Q: The target is a bacterial abasic site processing protein.

Target sequence: MMKFLKNTILCRKIVSLRKNPMCGRYSFAALAEEVENRFHIKIDGSTWKVRYNCAPTQELAVITNEEPGKISYLRWGLIPSWAKDAAIGNKLINARSESAAEKPAFKNSISSRRCLVLSNGFYEWKKVGKIKIPMFITLKEHPLFAMAGIWDRWSAPGDINIETFSILTMKPNEIMSTIHNRMPVILSPSIERKWLETSDPEMQKKLCISPNSSAMQMHQVSTLVNSPATDHPDLIRPVGGEQASLF

Starting minibinder: MEVTEDQFEAFLAMMDMEPEEPEERPAALHLARLYLRQRAKGYGAMEALDLVDEFMAEQEALA

The two are predicted to dock like this:
């Protein structure tokens, strides 16, 4: 157990730096045909799987700049190619778009290895006093959308390559600011391919713009989503009232 | 203990942390030094980060 800090100003700033986890869960559930039409790709329907509770460490559907015509499955939690300890990926699930080009963990990936992280909505927990209320956030006019991602390839012993990704985050728009101080970078359909193609840091920053708040909506969902092991269509279903607010 | 800029930036990425206010950077450096001290004792990166998280949680509980 580490000592309590004597400096009250320093203690308050350490507390202010400690924040709730962000953007740690989403859903990607749609018919293969819907995904093919939306993203102009081909999917092997015999292996298509949906997931209502995408969580870190899972292998999840993305479209990489290396293979932009197909779905690839990468593990959520970026392991930089230079890392000595693969477990670091458990911490690198998000990258702040404002500074990713400057971070040793992310700079090579954002420069050369970008991806689209496919989703039909994401979860965020609204803190109300001591309780956390799970909210599901969607786009009104785009049931399927892409979040901006970066990826890397890490060489494990035995010539095994592990491919992993991180989701870019940004400052929240007005609606998201009511529940969290960050939001995922959600790309409009017209800029998805530009995100994959551009290595220019200034253009990359220009592409990281939030949707208008009016284009987004959210609703409370069951606390069943809290367990990453739960994967069921009911997870995205709106829940009413008082019962949901208690958990 | 001296923390290089690369060490500090790597620590910030691992903690998903960005100091924005004037006194947040000294606090973040304090945490980075704590992390590096745990690594110097032989803790793995994940263990050292967990110890920093525990320290932050303890400070919050005492505030």
């Amino acid at each position: 157990m580490m000592k309590f800090l004597k400096n009250t100003i320093l203690c308050r700033k350490i507390v202010s730096l400690r924040k709730n986890p962000m953007c740690g869960r989403y859903s990607f559930a749609a018919l293969a045909e819907e995904v093919e039409n939306r993203f102009h790709i081909k999917i092997d329907g015999s292996t298509w799987k949906v997931r209502y509770n995408c969580a870190p460490t899972q292998e999840l559907a993305v479209i990489t700049n290396e293979e932009p015509g197909k779905i690839s499955y990468l593990r959520w939690g970026l392991i930089p190619s230079w890392a000595k300890d693969a477990a670091i990926g458990n911490k690198l699930i998000n990258a702040r778009s404002e500074s990713a080009a400057e971070k040793p963990a992310f700079k090579n990936s954002i420069s050369s290895r970008r991806c689209l992280v496919l989703s039909n909505g994401f979860y965020e927990w609204k803190k109300v006093g001591k309780i956390k209320i799970p909210m599901f956030i969607t786009l009104k006019e785009h049931p399927l959308f892409a979040m901006a991602g970066i990826w890397d390839r890490w060489s494990a012993p035995g010539d095994i390559n592990i491919e992993t990704f991180s989701i870019l985050t940004m400052k929240p728009n007005e609606i998201m600011s009511t529940i969290h101080n960050r939001m995922p970078v959600i790309l409009s359909p017209s800029i998805e391919r530009k995100w994959l193609e551009t290595s220019d840091p200034e253009m990359q920053k220009k592409l990281c713009i939030s949707p208008n708040s009016s284009a987004m909506q959210m609703h409370q969902v069951s606390t069943l989503v809290n367990s990453p092991a739960t994967d069921h269509p009911d997870l995205i279903r709106p829940v009413g009232g008082e019962q949901a607010s208690l958990f | 203990m001296e923390v290089t800029e690369d060490q500090f930036e790597a620590f910030l990425a691992m903690m998903d942390m960005e100091p924005e206010e004037p006194e947040e950077r000294p606090a973040a450096l304090h945490l980075a030094r704590l992390y590096l001290r745990q690594r110097a004792k032989g803790y793995g990166a994940m263990e050292a980060l967990d110890l920093v998280d525990e320290f932050m949680a303890e400070q919050e509980a005492l505030a």

A: The structures and effects described here are a model's predictions, plausible but not verified by measurement.

Q: What does A13S do in the binder's first helix?

A: Predicted binding stays about the same. Ala13 lies against the target's Lys103 and Phe106. Serine, nearly as small, keeps the Phe106 contact, though both it and binder Glu9 lose their packing against Lys103. The starting design remains the incumbent, the best so far and the basis for the next mutant.

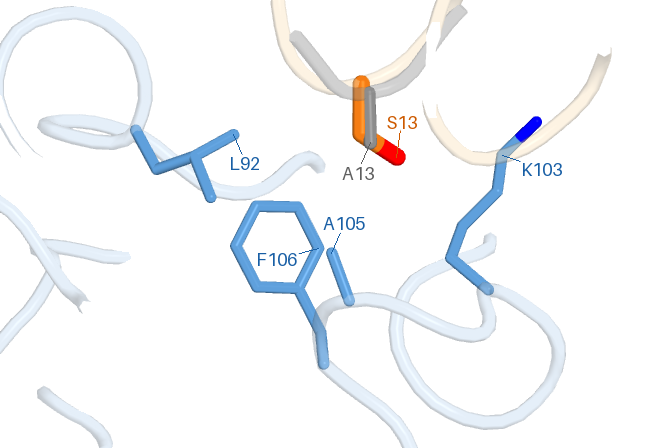
A13S, with the old side chain gray, the new one orange, and target Leu92, Lys103, Ala105 and Phe106 blue. The close-ups each come from a single predicted structure, whose polar contacts are dashed; some don't hold up in repeat predictions, and the text doesn't count them.

Q: And E58M, in the third helix?

A: Expected affinity hardly moves, so the edit is dropped. Glu58 only grazes target Met1, whereas methionine settles against target Met2 and Phe4. Meanwhile binder Glu23 loses target Ile9, which may offset the added hydrophobic contact.

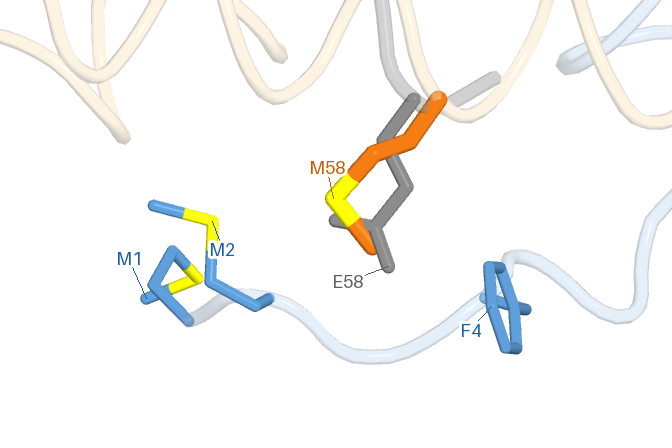
E58M beside target Met1, Met2 and Phe4.

Q: How does M56I fare in the same helix?

A: By the model, it is about as likely to bind, and Met56 stays. Methionine reaches the target's Ile14, Leu17 and Arg18. The shorter isoleucine misses Leu17, and binder Asp50 loses its salt bridge to target Lys91, but the remaining hydrophobic contact seems sufficient.

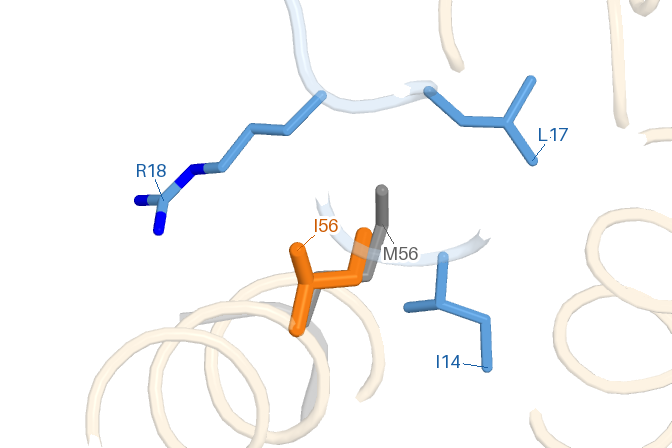
M56I with target Ile14, Leu17 and Arg18.

Q: What about M46Y, early in that helix?

A: This mutant is a poorer predicted binder and is set aside. Met46 rests against target Ala87 and Lys91. With tyrosine, the model cannot place the binder reliably, so the new contacts are unknown. A broad, rigid ring may not fit where a flexible chain does.

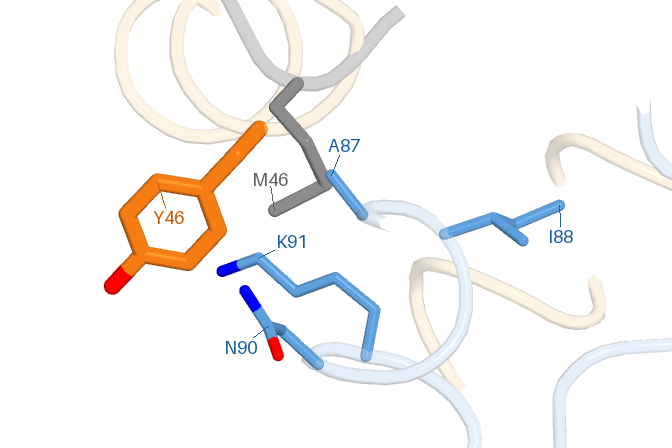
M46Y near target Ala87, Ile88, Asn90 and Lys91.

Q: What happens with D50N, a turn further along?

A: Predicted affinity is essentially unchanged, and the incumbent stands. Asp50 forms a salt bridge with target Lys91, which neutral asparagine only brushes. Binder Glu18 also loses its hydrogen bond to target Ser99, and binder Glu23 its contact with target Ile9. None of these appears essential.

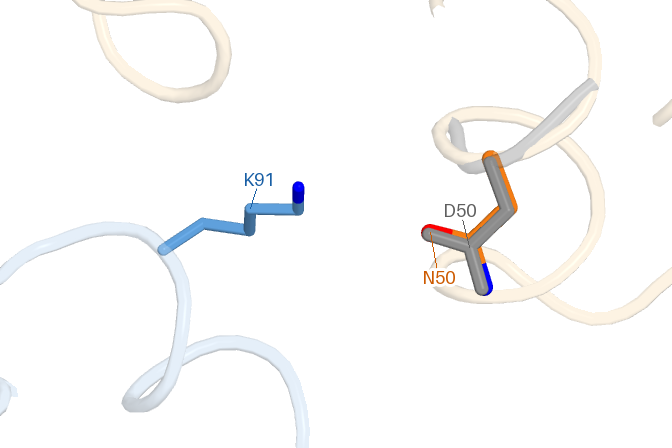
D50N next to target Lys91.

Q: What about M14E in the first helix together with A27L in the second?

A: The pair is expected to reduce affinity, so neither is kept. Met14 touches target Ile88, and Ala27 sits against target Lys13 and Ile14. The mutant has no dependable modelled placement. Glutamate may put a charge on a hydrophobic surface, or leucine may crowd a tight spot, but their effects cannot be separated.

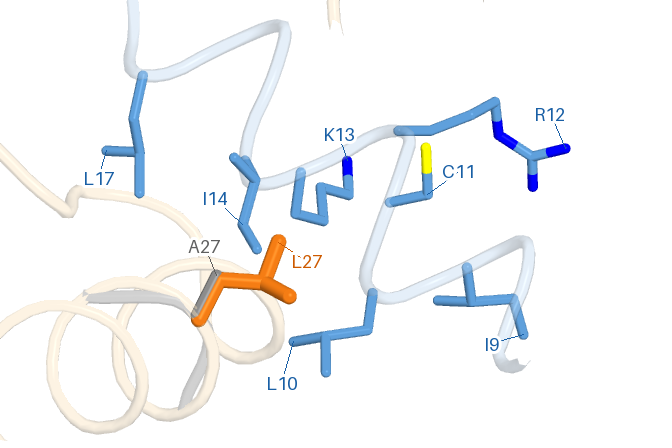
A27L, with the mutant laid onto the earlier design's pose, near target residues including Lys13, Ile14 and Leu17.

Q: And E23D, in the loop before the second helix, with L34D inside that helix?

A: The model makes this mutant less likely to bind, and it is discarded. Glu23 lies along target Ile9 and Lys13, and Leu34 meets target Met2. The new arrangement is uncertain. Shortening the loop side chain could matter, as could replacing a hydrophobic contact with a charge.

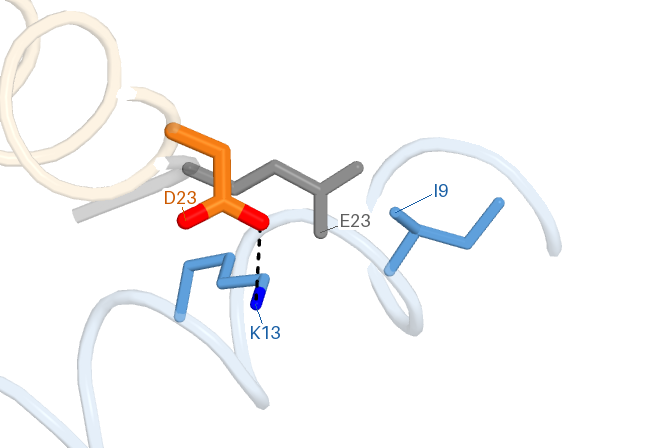
E23D beside target Ile9 and Lys13.

Q: What does M46L do?

A: It gives a better predicted binder, which becomes the incumbent. Leucine keeps methionine's contacts with target Ala87 and Lys91 and adds target Asn90. Taken with the tyrosine result, this suggests that the site suits a compact aliphatic side chain better than a long or aromatic one.

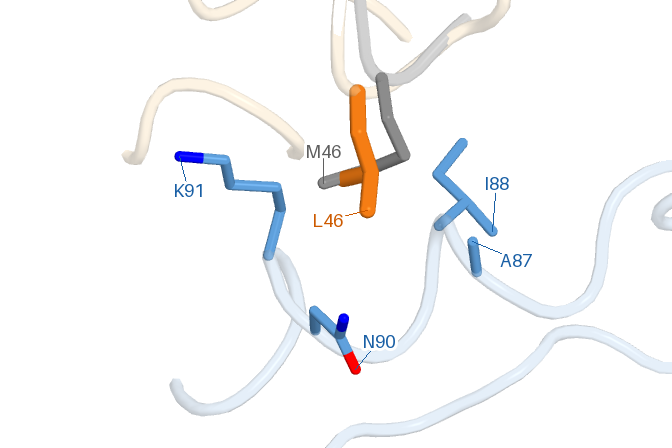
M46L with target Ala87, Ile88, Asn90 and Lys91.

Q: How does M56R compare with that incumbent?

A: It is expected to reduce affinity, so methionine stays. Arginine hydrogen-bonds to the backbone of target Leu17 but gives up the packing against Ile14, Leu17 and Arg18. Binder Met14 gains target Leu92, yet binder Glu24, Gln59 and Glu60 lose interactions with target Ser16, Ile14 and Arg18, respectively. Since isoleucine is tolerated, the position probably needs a hydrophobic residue.

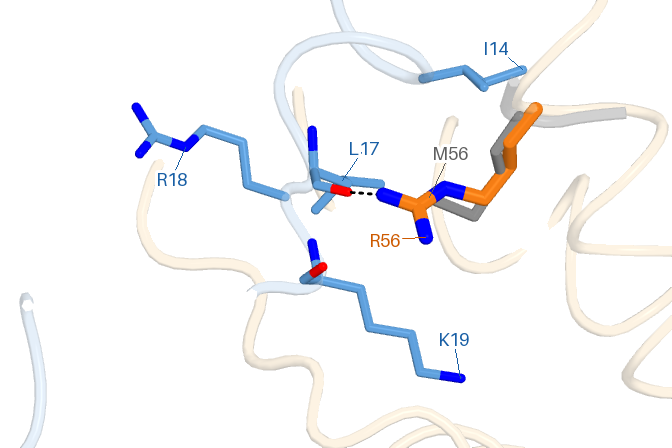
M56R among target Ile14, Leu17, Arg18 and Lys19.

Q: What about E60Q, near the binder's C-terminus?

A: It is neither a better nor a poorer predicted binder, and is not carried forward. Glutamine still touches target Val15 and replaces the salt bridge to target Arg18 with a hydrogen bond, apparently an adequate substitute.

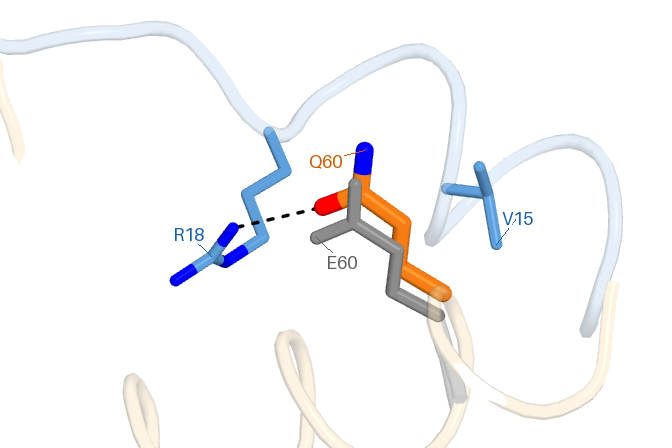
E60Q with target Val15 and Arg18.

Q: And D53K, in the middle of the third helix?

A: This mutant is far less likely to bind, by the model, and is rejected. Asp53 forms a salt bridge with target Arg18 in the incumbent, and with target Lys91 in the starting design. No trustworthy complex emerges with lysine, but repulsion from those positive neighbours is a reasonable explanation.

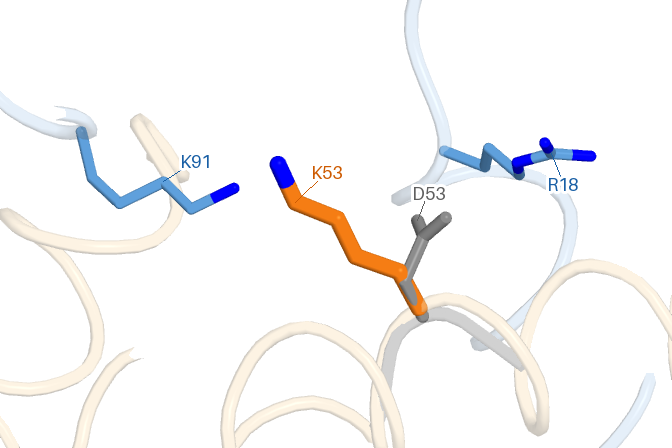
D53K with target Arg18 and Lys91.

Q: What happens when A13S is combined with A45L in the third helix?

A: Together they are expected to enhance affinity greatly, and both enter the incumbent. Position 13 touches target Phe106 before and after. Ala45 scarcely reaches target Asp85, whereas leucine lies against Asp85, Ala87 and Ile88. Binder Met14 gains target Lys91, while binder Glu9 loses packing against target Lys103. Because A13S alone makes little difference in the starting design, leucine filling this space is the likelier cause, although A45L is not assessed alone.

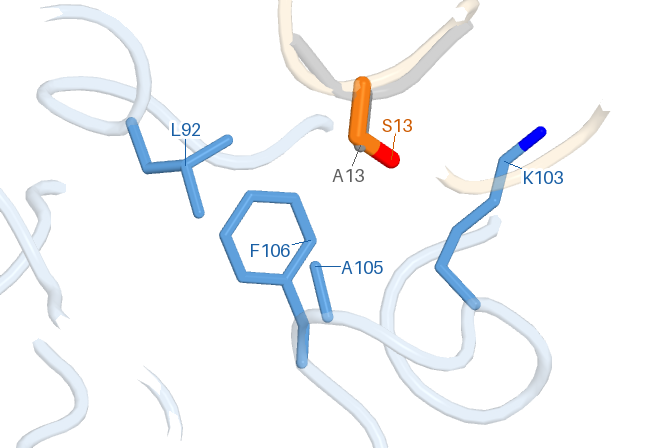
A13S near target Leu92, Lys103, Ala105 and Phe106.

Q: What does A10T do in the first helix?

A: The mutant is a better predicted binder and takes over as incumbent. Ala10 has no consistent contact with the target, while threonine lightly touches its Trp82, Ile88 and Pro104. It may fill a small gap, but such faint contacts do not fully explain the gain.

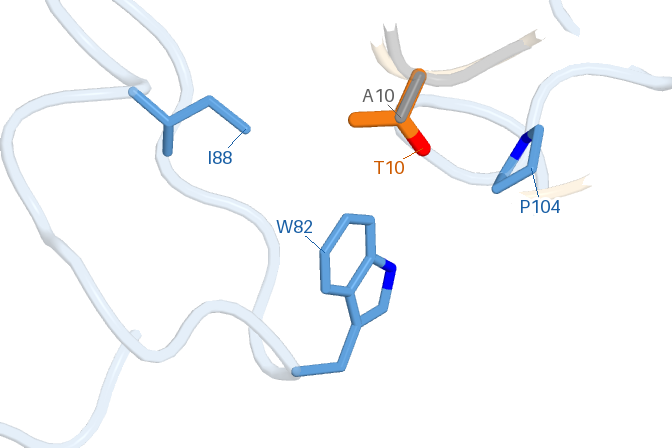
A10T with target Trp82, Ile88 and Pro104.

Q: How about A57D in the third helix?

A: Expected affinity is about level, so Ala57 stays. Aspartate turns a glancing contact with target Arg18 into a salt bridge, and target Leu17 gains binder Pro19 while losing binder Met56. The cost of stripping water from the charges may cancel the benefit of pairing them.

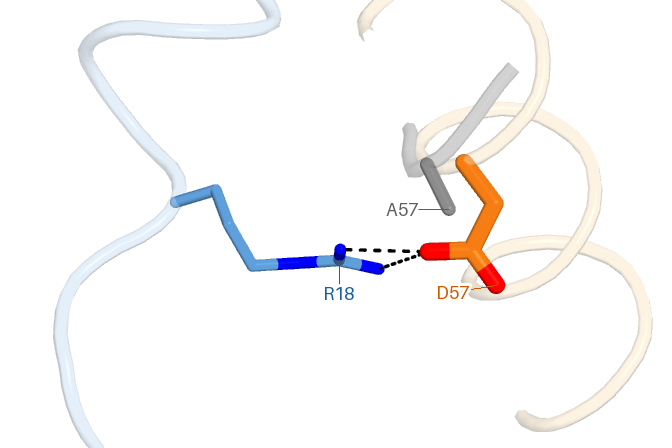
A57D beside target Arg18.

Q: And L49Y, in the same helix?

A: The model finds it about as likely to bind, leaving the incumbent in place. Either side chain rests against target Lys91, so the ring seems to add little. Binder Asp53 gains a salt bridge to target Arg18, while binder Met14 and Met56 lose target Lys91 and Leu17, respectively.

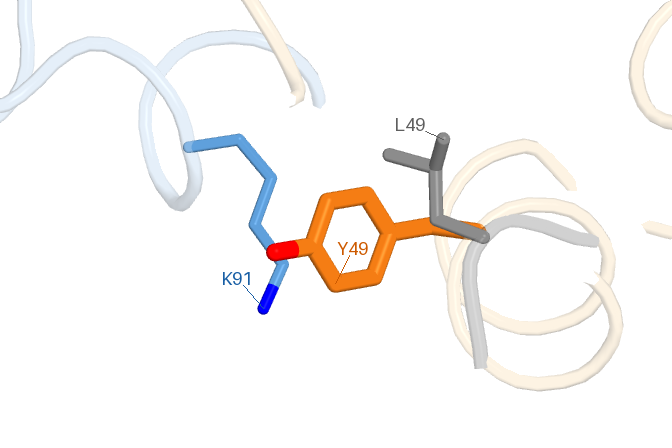
L49Y next to target Lys91.

Q: Which design comes out best overall?

A: The one carrying A10T, A13S, A45L and M46L, a far better predicted binder than the start.

Its sequence: MEVTEDQFETFLSMMDMEPEEPEERPAALHLARLYLRQRAKGYGLLEALDLVDEFMAEQEALA

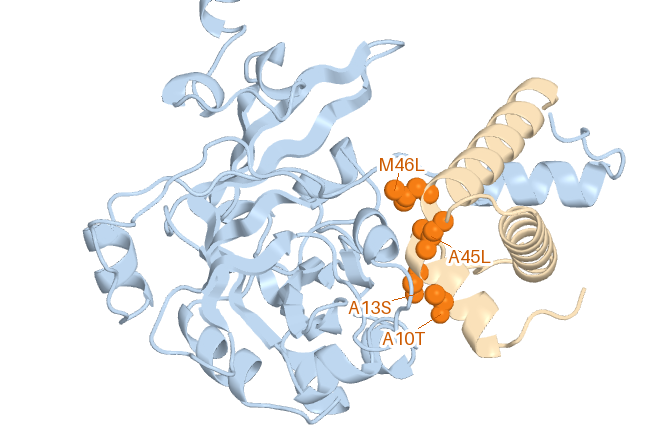
The final complex, with the target pale blue, the binder pale orange, and side chains that differ from the start as orange spheres.

Q: What does this target want from a binder?

A: The predictions favor hydrophobic coverage of two target regions. From target Asp85 to Lys91, they favor leucine at binder position 46 and probably 45, alongside Met14 and Leu49, with threonine nearby at 10. From target Met2 to Arg18, binder Leu31, Leu34, Phe55 and Met56 supply nonpolar contact, and isoleucine also serves at 56.

Around these regions, binder Glu9, Asp16, Glu18, Glu21 and Glu60 pair with the target's lysines and arginines, although adding or removing a salt bridge at 50, 57 or 60 changes predicted affinity little. The predictions disfavor positive charge at 53 or 56 and tyrosine at 46. Less certainly, because the edits come in pairs, they argue against acidic residues at 14 or 34, more bulk at 27 and a shorter side chain at 23.